Minibinder variants against a bacterial prephenate dehydratase domain-containing protein

Target sequence: MISTKVHKEQAVMIVHTLGPKGTNCEKAGLLWLKNKGVRGEVRLYETLEEALLHVKSTENSVLLGCAVYPFLHQIVFENLADLKIIDSFVMPTYNMVFAAKQHTMASDIQIVASHPAPAHLAKLFSSQVQFVTSNAQAALACASNAADGCITTIKAADEHRLKVIKDFGEVPMCFTIHGLKSIEGGSR

Starting binder sequence: SFLAQAIELAEIMIRFASPEYRPAYRKALKELRELRREYGDSGDADDNPELRRRMEKIFSKLTRG

The two are predicted to dock like this:
Amino acid sequence: MISTKVHKEQAVMIVHTLGPKGTNCEKAGLLWLKNKGVRGEVRLYETLEEALLHVKSTENSVLLGCAVYPFLHQIVFENLADLKIIDSFVMPTYNMVFAAKQHTMASDIQIVASHPAPAHLAKLFSSQVQFVTSNAQAALACASNAADGCITTIKAADEHRLKVIKDFGEVPMCFTIHGLKSIEGGSR
Amino acid sequence: SFLAQAIELAEIMIRFASPEYRPAYRKALKELRELRREYGDSGDADDNPELRRRMEKIFSKLTRG
């Protein structure tokens, strides 16, 4: 036992964040726990709003948010009285890639599917960009022949067995840690 | 203070939100800093209903789309 404190295993930090399993929010929660040197676990929810309810009802809990989550600002502003940003950090996320079906030449690609956020990368390869709602949907559109190529994550490209034509590298993303304001002296 | 936390979030979002939303956060940050100059950012200002209303107006513009 390396710990000198009694019941160190009982001081488990719980990170509540957006699921599903295998996402960048889960990875970010695990990374934050590792970097803080704190034993803990990550619990996943369908929304950050749901996750926050559990933060408020569970001891030793924090919320992990993501800068691209729609309306993260609303969560913060609606809870200013009892919730505070206590940390933020940048973590690389899955590589952004230009991908197509096997045997497709880049010169033959006319329609490129992309989420609006990375769409500037799509314009390097075609003037015809089909907007989709997620990186996973971009890969699906390509795999299903709705588009000739896509801007997506390397993970989604691999899941759909697409060929990576260009790898733009890891995407840095900011994650935020939100804790309850529990500094009242004399609180039970 | 509420205002200090709003400014901190806006600074994060300018750097890391999806690019199409960043101009709105830049505008919000400018307006929040103007409120900071006018009201300060101590906890005493948190009870000011006019400040809270003005902050809420700024934030409602971030959902425009």

The site on the target combined a helical stretch (L72, H73, Q74, V76, F77), loop residues (A67, V68, L80, A81) and strand residues including I85, V90 and C174. The binder had 65 residues in three helices. At the start, its helix 1 made most of the contacts, while helices 2 and 3 met the target around H73. All structures and binding outcomes described here came from computational prediction, and none was measured. Each round tested one or two mutations in the parent sequence, meaning the best design up to that point.

Round 1. In the S18Y and T63V variant, predicted recognition of the target was about equal to that of the parent sequence. Binder loop residue S18 had rested against target A117, and the larger tyrosine also reached V68 and P118. In helix 3, V63 kept the threonine's contact with target F71 and added H73. The extra contacts brought no evident benefit, and neither mutation was kept.

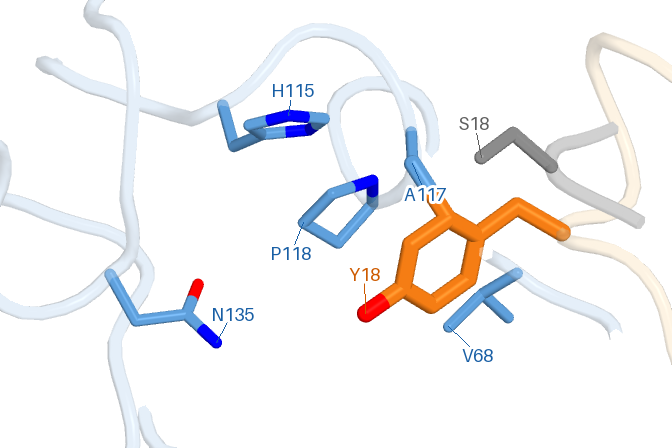
S18Y near target V68, A117 and P118, with the old side chain in gray, the new one in orange and target residues in blue. Only one of the repeated predictions is pictured each time, with dashes for its possible hydrogen bonds; the discussion ignores those that don't recur across predictions.

Round 2. For A17V, the computed call was worse. Binder A17 lay in the loop after helix 1 and only grazed target A67 and V68. The variant could not be placed on the target with confidence, so its contacts were unknown. A branched side chain may have been too bulky for this spot, and alanine stayed.

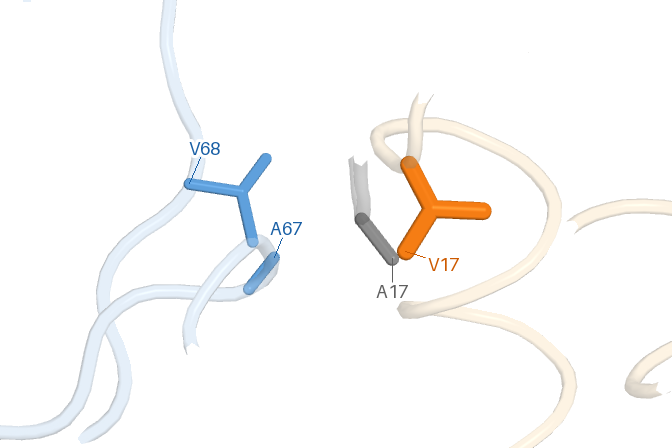
A17V beside target A67 and V68.

Round 3. The variant carrying F2L and L9Q was predicted to associate with the target less readily than the parent sequence. In binder helix 1, F2 had lain against target L80 and A81, and L9 against target H73, V76 and I85. No reliable complex emerged for the variant. A polar glutamine would plausibly suit the largely nonpolar surroundings of L9 poorly, but this round could not separate the two mutations. Both were dropped.

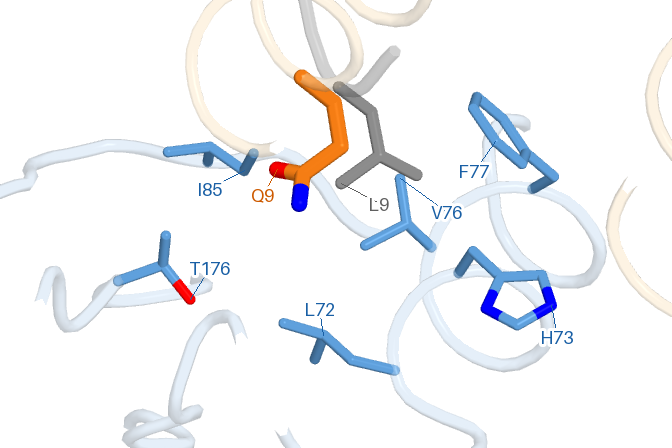
L9Q among target L72, H73, V76, F77 and I85.

Round 4. The mutation F16W was made in binder helix 1, and the predicted outcome for binding was a large improvement. F16 had contacted target V90 and C174, and tryptophan kept both while extending to P172 and M173. Its larger ring system probably covered this nonpolar strand surface more fully. Elsewhere, binder M13 gained packing with target L72 and binder Y25 with target H73, while binder T63 lost its contact with target F71. F16W entered the parent sequence.

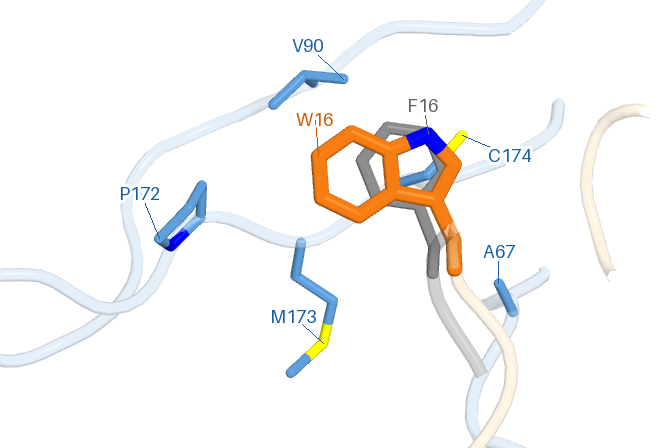
F16W with target V90, P172, M173 and C174.

Round 5. W16L and R64I were modelled together, and they appeared to impair binding severely. Binder W16 had spanned target V90, P172, M173 and C174, whereas R64 in helix 3 had no consistent contact with the target. The variant had no dependable bound arrangement. Leucine may have been too small to replace the tryptophan, although an effect of R64I could not be excluded. The parent sequence was retained.

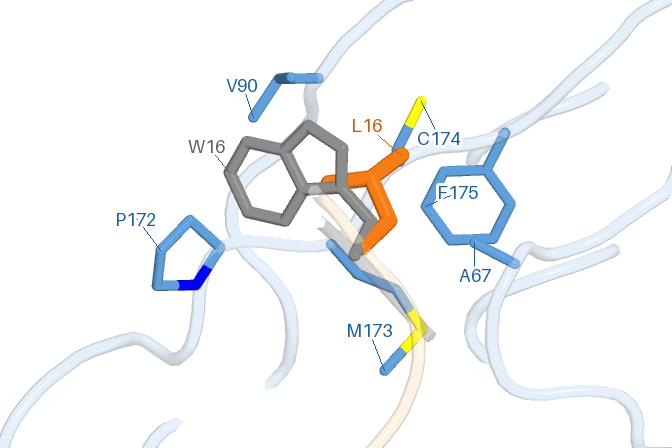
W16L, laid onto the earlier design's pose, near target V90, P172, M173 and C174.

Round 6. Per the model, E8A probably did little to alter affinity for the target. E8 in binder helix 1 had leaned on target I85, and the shorter alanine made no lasting contact. Nearby, binder Q5 gave up its contact with target L80 and formed a hydrogen bond to the backbone of target I85. The losses and the gain may have offset one another. The mutation was not kept.

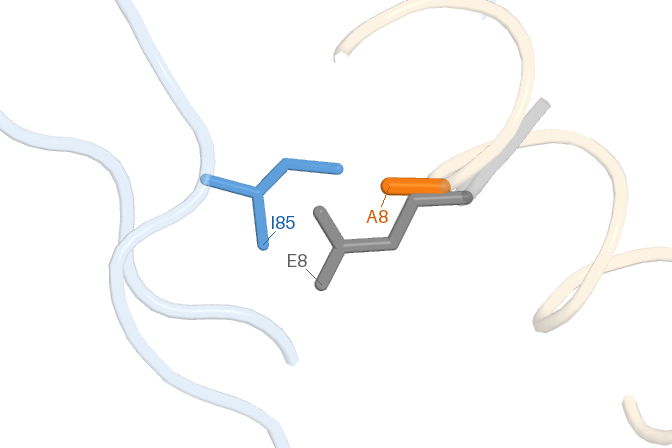
E8A next to target I85.

Round 7. In the L62Y variant, predicted recognition of the target was poorer than in the parent sequence. L62 in binder helix 3 had packed against target H73, but tyrosine found no stable contact, perhaps because its long, rigid ring did not fit the same space. Binder Q5 again gained a hydrogen bond to the backbone of target I85, which apparently did not compensate. Leucine stayed.

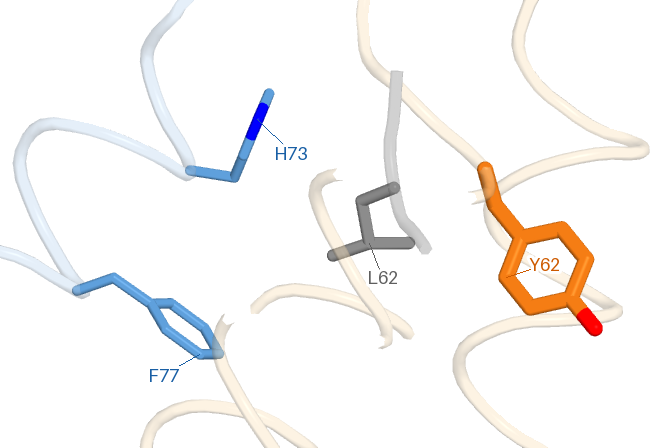
L62Y beside target H73 and F77.

Round 8. For G65R, the computed call was no appreciable difference. The binder's C-terminal glycine had made no regular contact, and arginine only brushed target F71. The position seemed too peripheral for the added side chain to matter, and the parent sequence was unchanged.

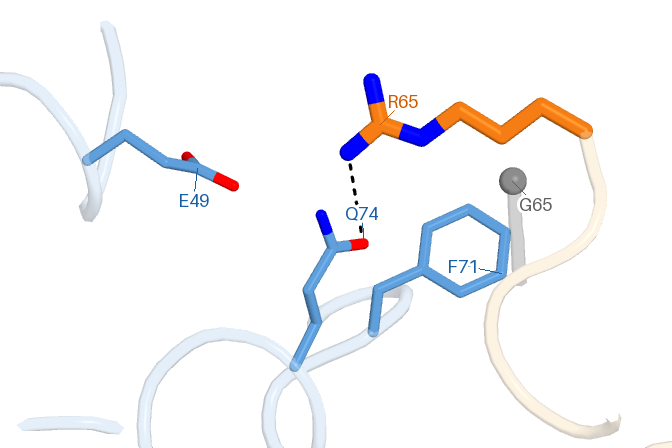
G65R with target E49, F71 and Q74.

Round 9. The variant carrying G43D and F59E was predicted to associate more readily than the parent sequence. Binder position 43, in a loop, had no persistent target contact as either residue. In helix 3, F59 had packed against target F77. Glutamate kept that contact and also lay against target H73, forming a hydrogen bond to it, while binder A6 regained contact with target F77. A carboxylate is a reasonable partner for histidine, but neither mutation was tested alone, and D43 could have acted through the binder's fold. Both were carried forward.

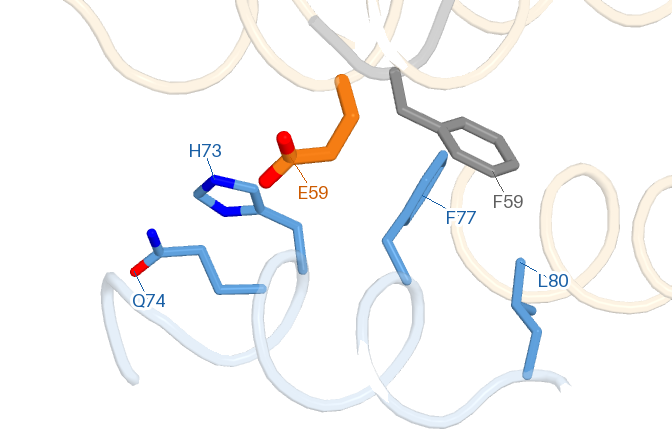
F59E near target H73, Q74 and F77.

Round 10. The mutation Y25Q was made in binder helix 2, and the predicted outcome for binding was a steep decline. Y25 had both packed against and hydrogen-bonded to target H73, which glutamine scarcely reached. Binder E59 and T63 also lost their hydrogen bonds to that histidine, and binder L9 lost contact with target F77. New contacts from binder I12, M13 and W16 to target T176, H73 and A67, respectively, did not make up for this. The aromatic ring probably helped organize the interface around target H73, and Y25 was retained.

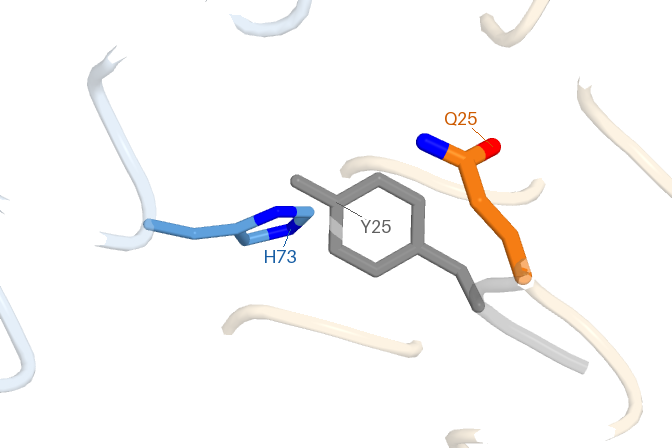
Y25Q next to target H73.

Round 11. A17I was modelled next, and it appeared to impair binding greatly. Like alanine, isoleucine in this binder loop made only glancing contact with target A67 and V68, so the local contacts did not explain the result. Farther away, binder M13 gained contact with target H73, binder T63 lost its hydrogen bond to it, and binder L9 parted from target F77. Together with A17V, this suggested that branched bulk here disturbed the loop or the seating of the helices. The mutation was dropped.

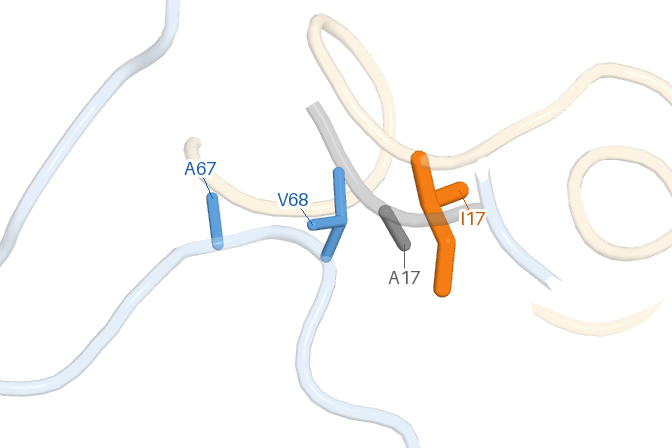
A17I beside target A67 and V68.

Round 12. Per the model, E8L probably boosted affinity for the target. Leucine in binder helix 1 contacted target I85, as glutamate had, and binder Q5 now packed against that residue too. A sizeable nonpolar side chain was likely a better match for isoleucine than a charged one, whereas the alanine of round 6 had been too short to hold the contact. E8L joined the parent sequence.

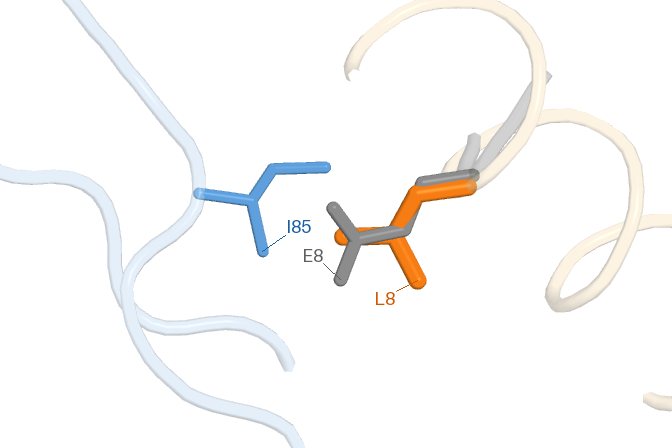
E8L next to target I85.

Round 13. In the W16I variant, predicted recognition of the target was far poorer than in the parent sequence. Without the helix 1 tryptophan that had covered target V90, P172, M173 and C174, the binder could not be positioned reliably. This single mutation agreed with rounds 4 and 5 in suggesting that the patch called for a broad aromatic surface, which a branched aliphatic side chain could not supply. W16 stayed.

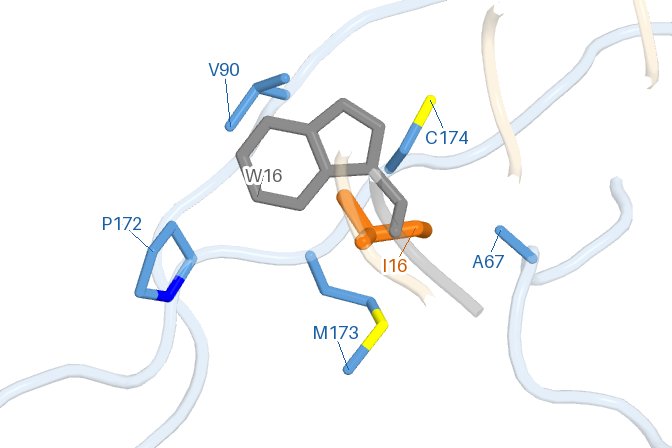
W16I with target V90, P172, M173 and C174.

Round 14. For F2Y, the computed call was essentially no difference. At the start of binder helix 1, tyrosine lay against target L80 and A81 just as phenylalanine had. The added hydroxyl seemed neither to help nor to interfere, and the mutation was not kept.

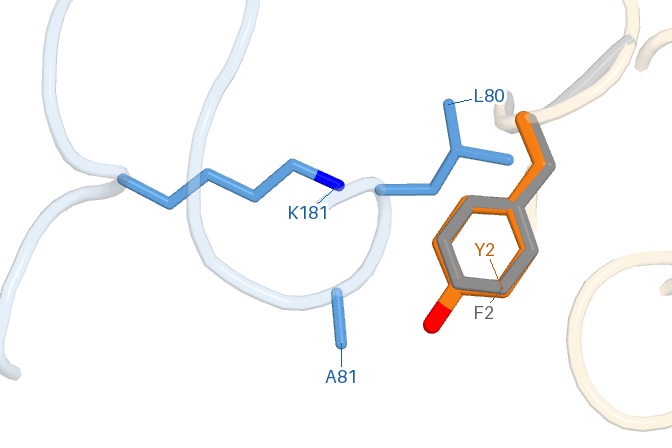
F2Y near target L80, A81 and K181.

Round 15. The variant carrying Y25F and E59N was predicted to associate about as readily as the parent sequence. In binder helix 2, F25 still packed against target H73 but could not hydrogen-bond to it. In helix 3, N59 stayed on target F77 but lost both the packing and the hydrogen bond with H73. These hydrogen bonds therefore seemed dispensable, which pointed to loss of the ring as the problem with Y25Q. Neither mutation was carried forward.

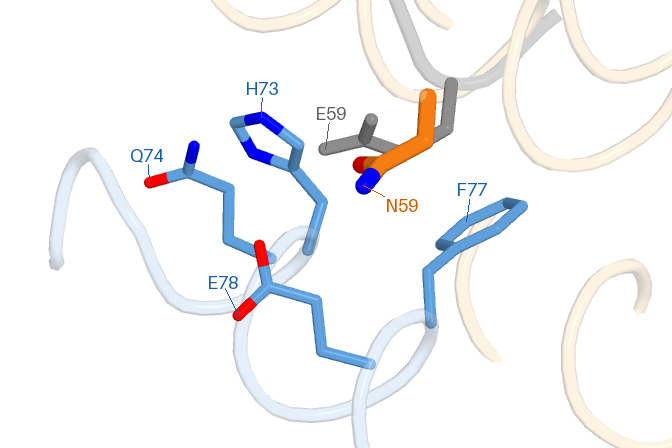
E59N near target H73, Q74, F77 and E78.

Round 16. The mutation F2G was made in binder helix 1, and the predicted outcome for binding was little or no change. The phenylalanine's packing against target L80 and A81 gave way to a faint contact with L80. Since the whole side chain could be removed, this edge of the interface probably contributed little. The parent sequence stood.

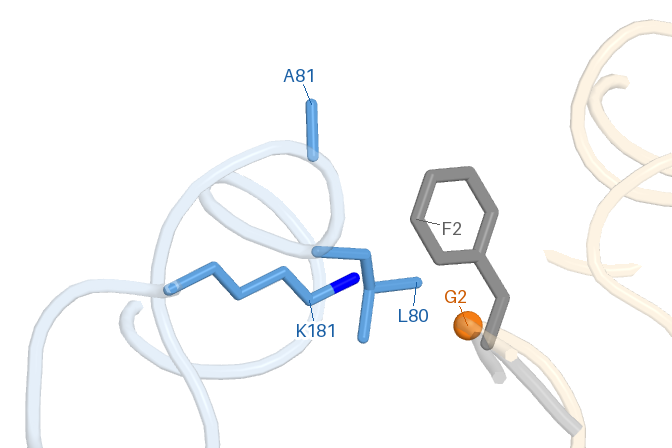
F2G near target L80, A81 and K181.

Round 17. When I12F was modelled, it appeared to impair binding severely. I12 in binder helix 1 had sat lightly against target A67, S88, C174 and T176, and phenylalanine pressed more closely on S88, C174 and T176. Binder S18 gained contact with target A117, while binder E59 lost its hydrogen bond to target H73. The contacts alone did not account for so large a decline, though the ring may have wedged the binder into a less favorable position. Isoleucine was retained.

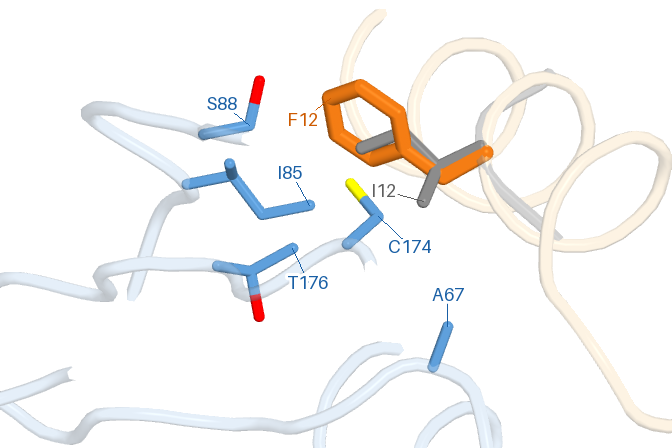
I12F among target A67, S88, C174 and T176.

The best design overall was the parent sequence established in round 12, carrying E8L, F16W, G43D and F59E. Its interface was modelled with confidence, and it was predicted to bind far better than the starting design.

Final binder sequence: SFLAQAILLAEIMIRWASPEYRPAYRKALKELRELRREYGDSDDADDNPELRRRMEKIESKLTRG

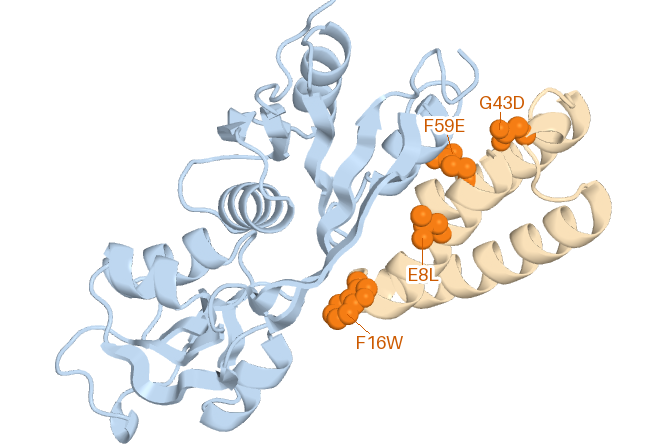
The whole final complex, with the target in pale blue, the binder in pale orange and the side chains that differ from the start as orange spheres.

Taken together, the predictions favored a largely nonpolar face on binder helix 1. The clearest preference was for tryptophan at position 16, over target V90, P172, M173 and C174. Leucine was preferred to glutamate or alanine at position 8, against target I85. Binder L9 and M13 filled the middle of the interface around target L72, though L9 was never mutated alone and M13 was not varied. Around target H73 and F77, the predictions favored an aromatic ring at binder position 25 and leucine at 62. Glutamate at 59 was favored in combination with D43, and asparagine served about as well alongside F25.

The predictions argued against branched residues at binder position 17, phenylalanine at 12, tyrosine at 62, and loss of the ring at 16 or 25. Glutamine at 9 was also suspect. Binder positions 2 and 65, and 18 and 63 as a pair, tolerated the mutations tried without any predicted gain. Added contact was favored only where the side chain appeared to match both the space and the chemistry that the target offered.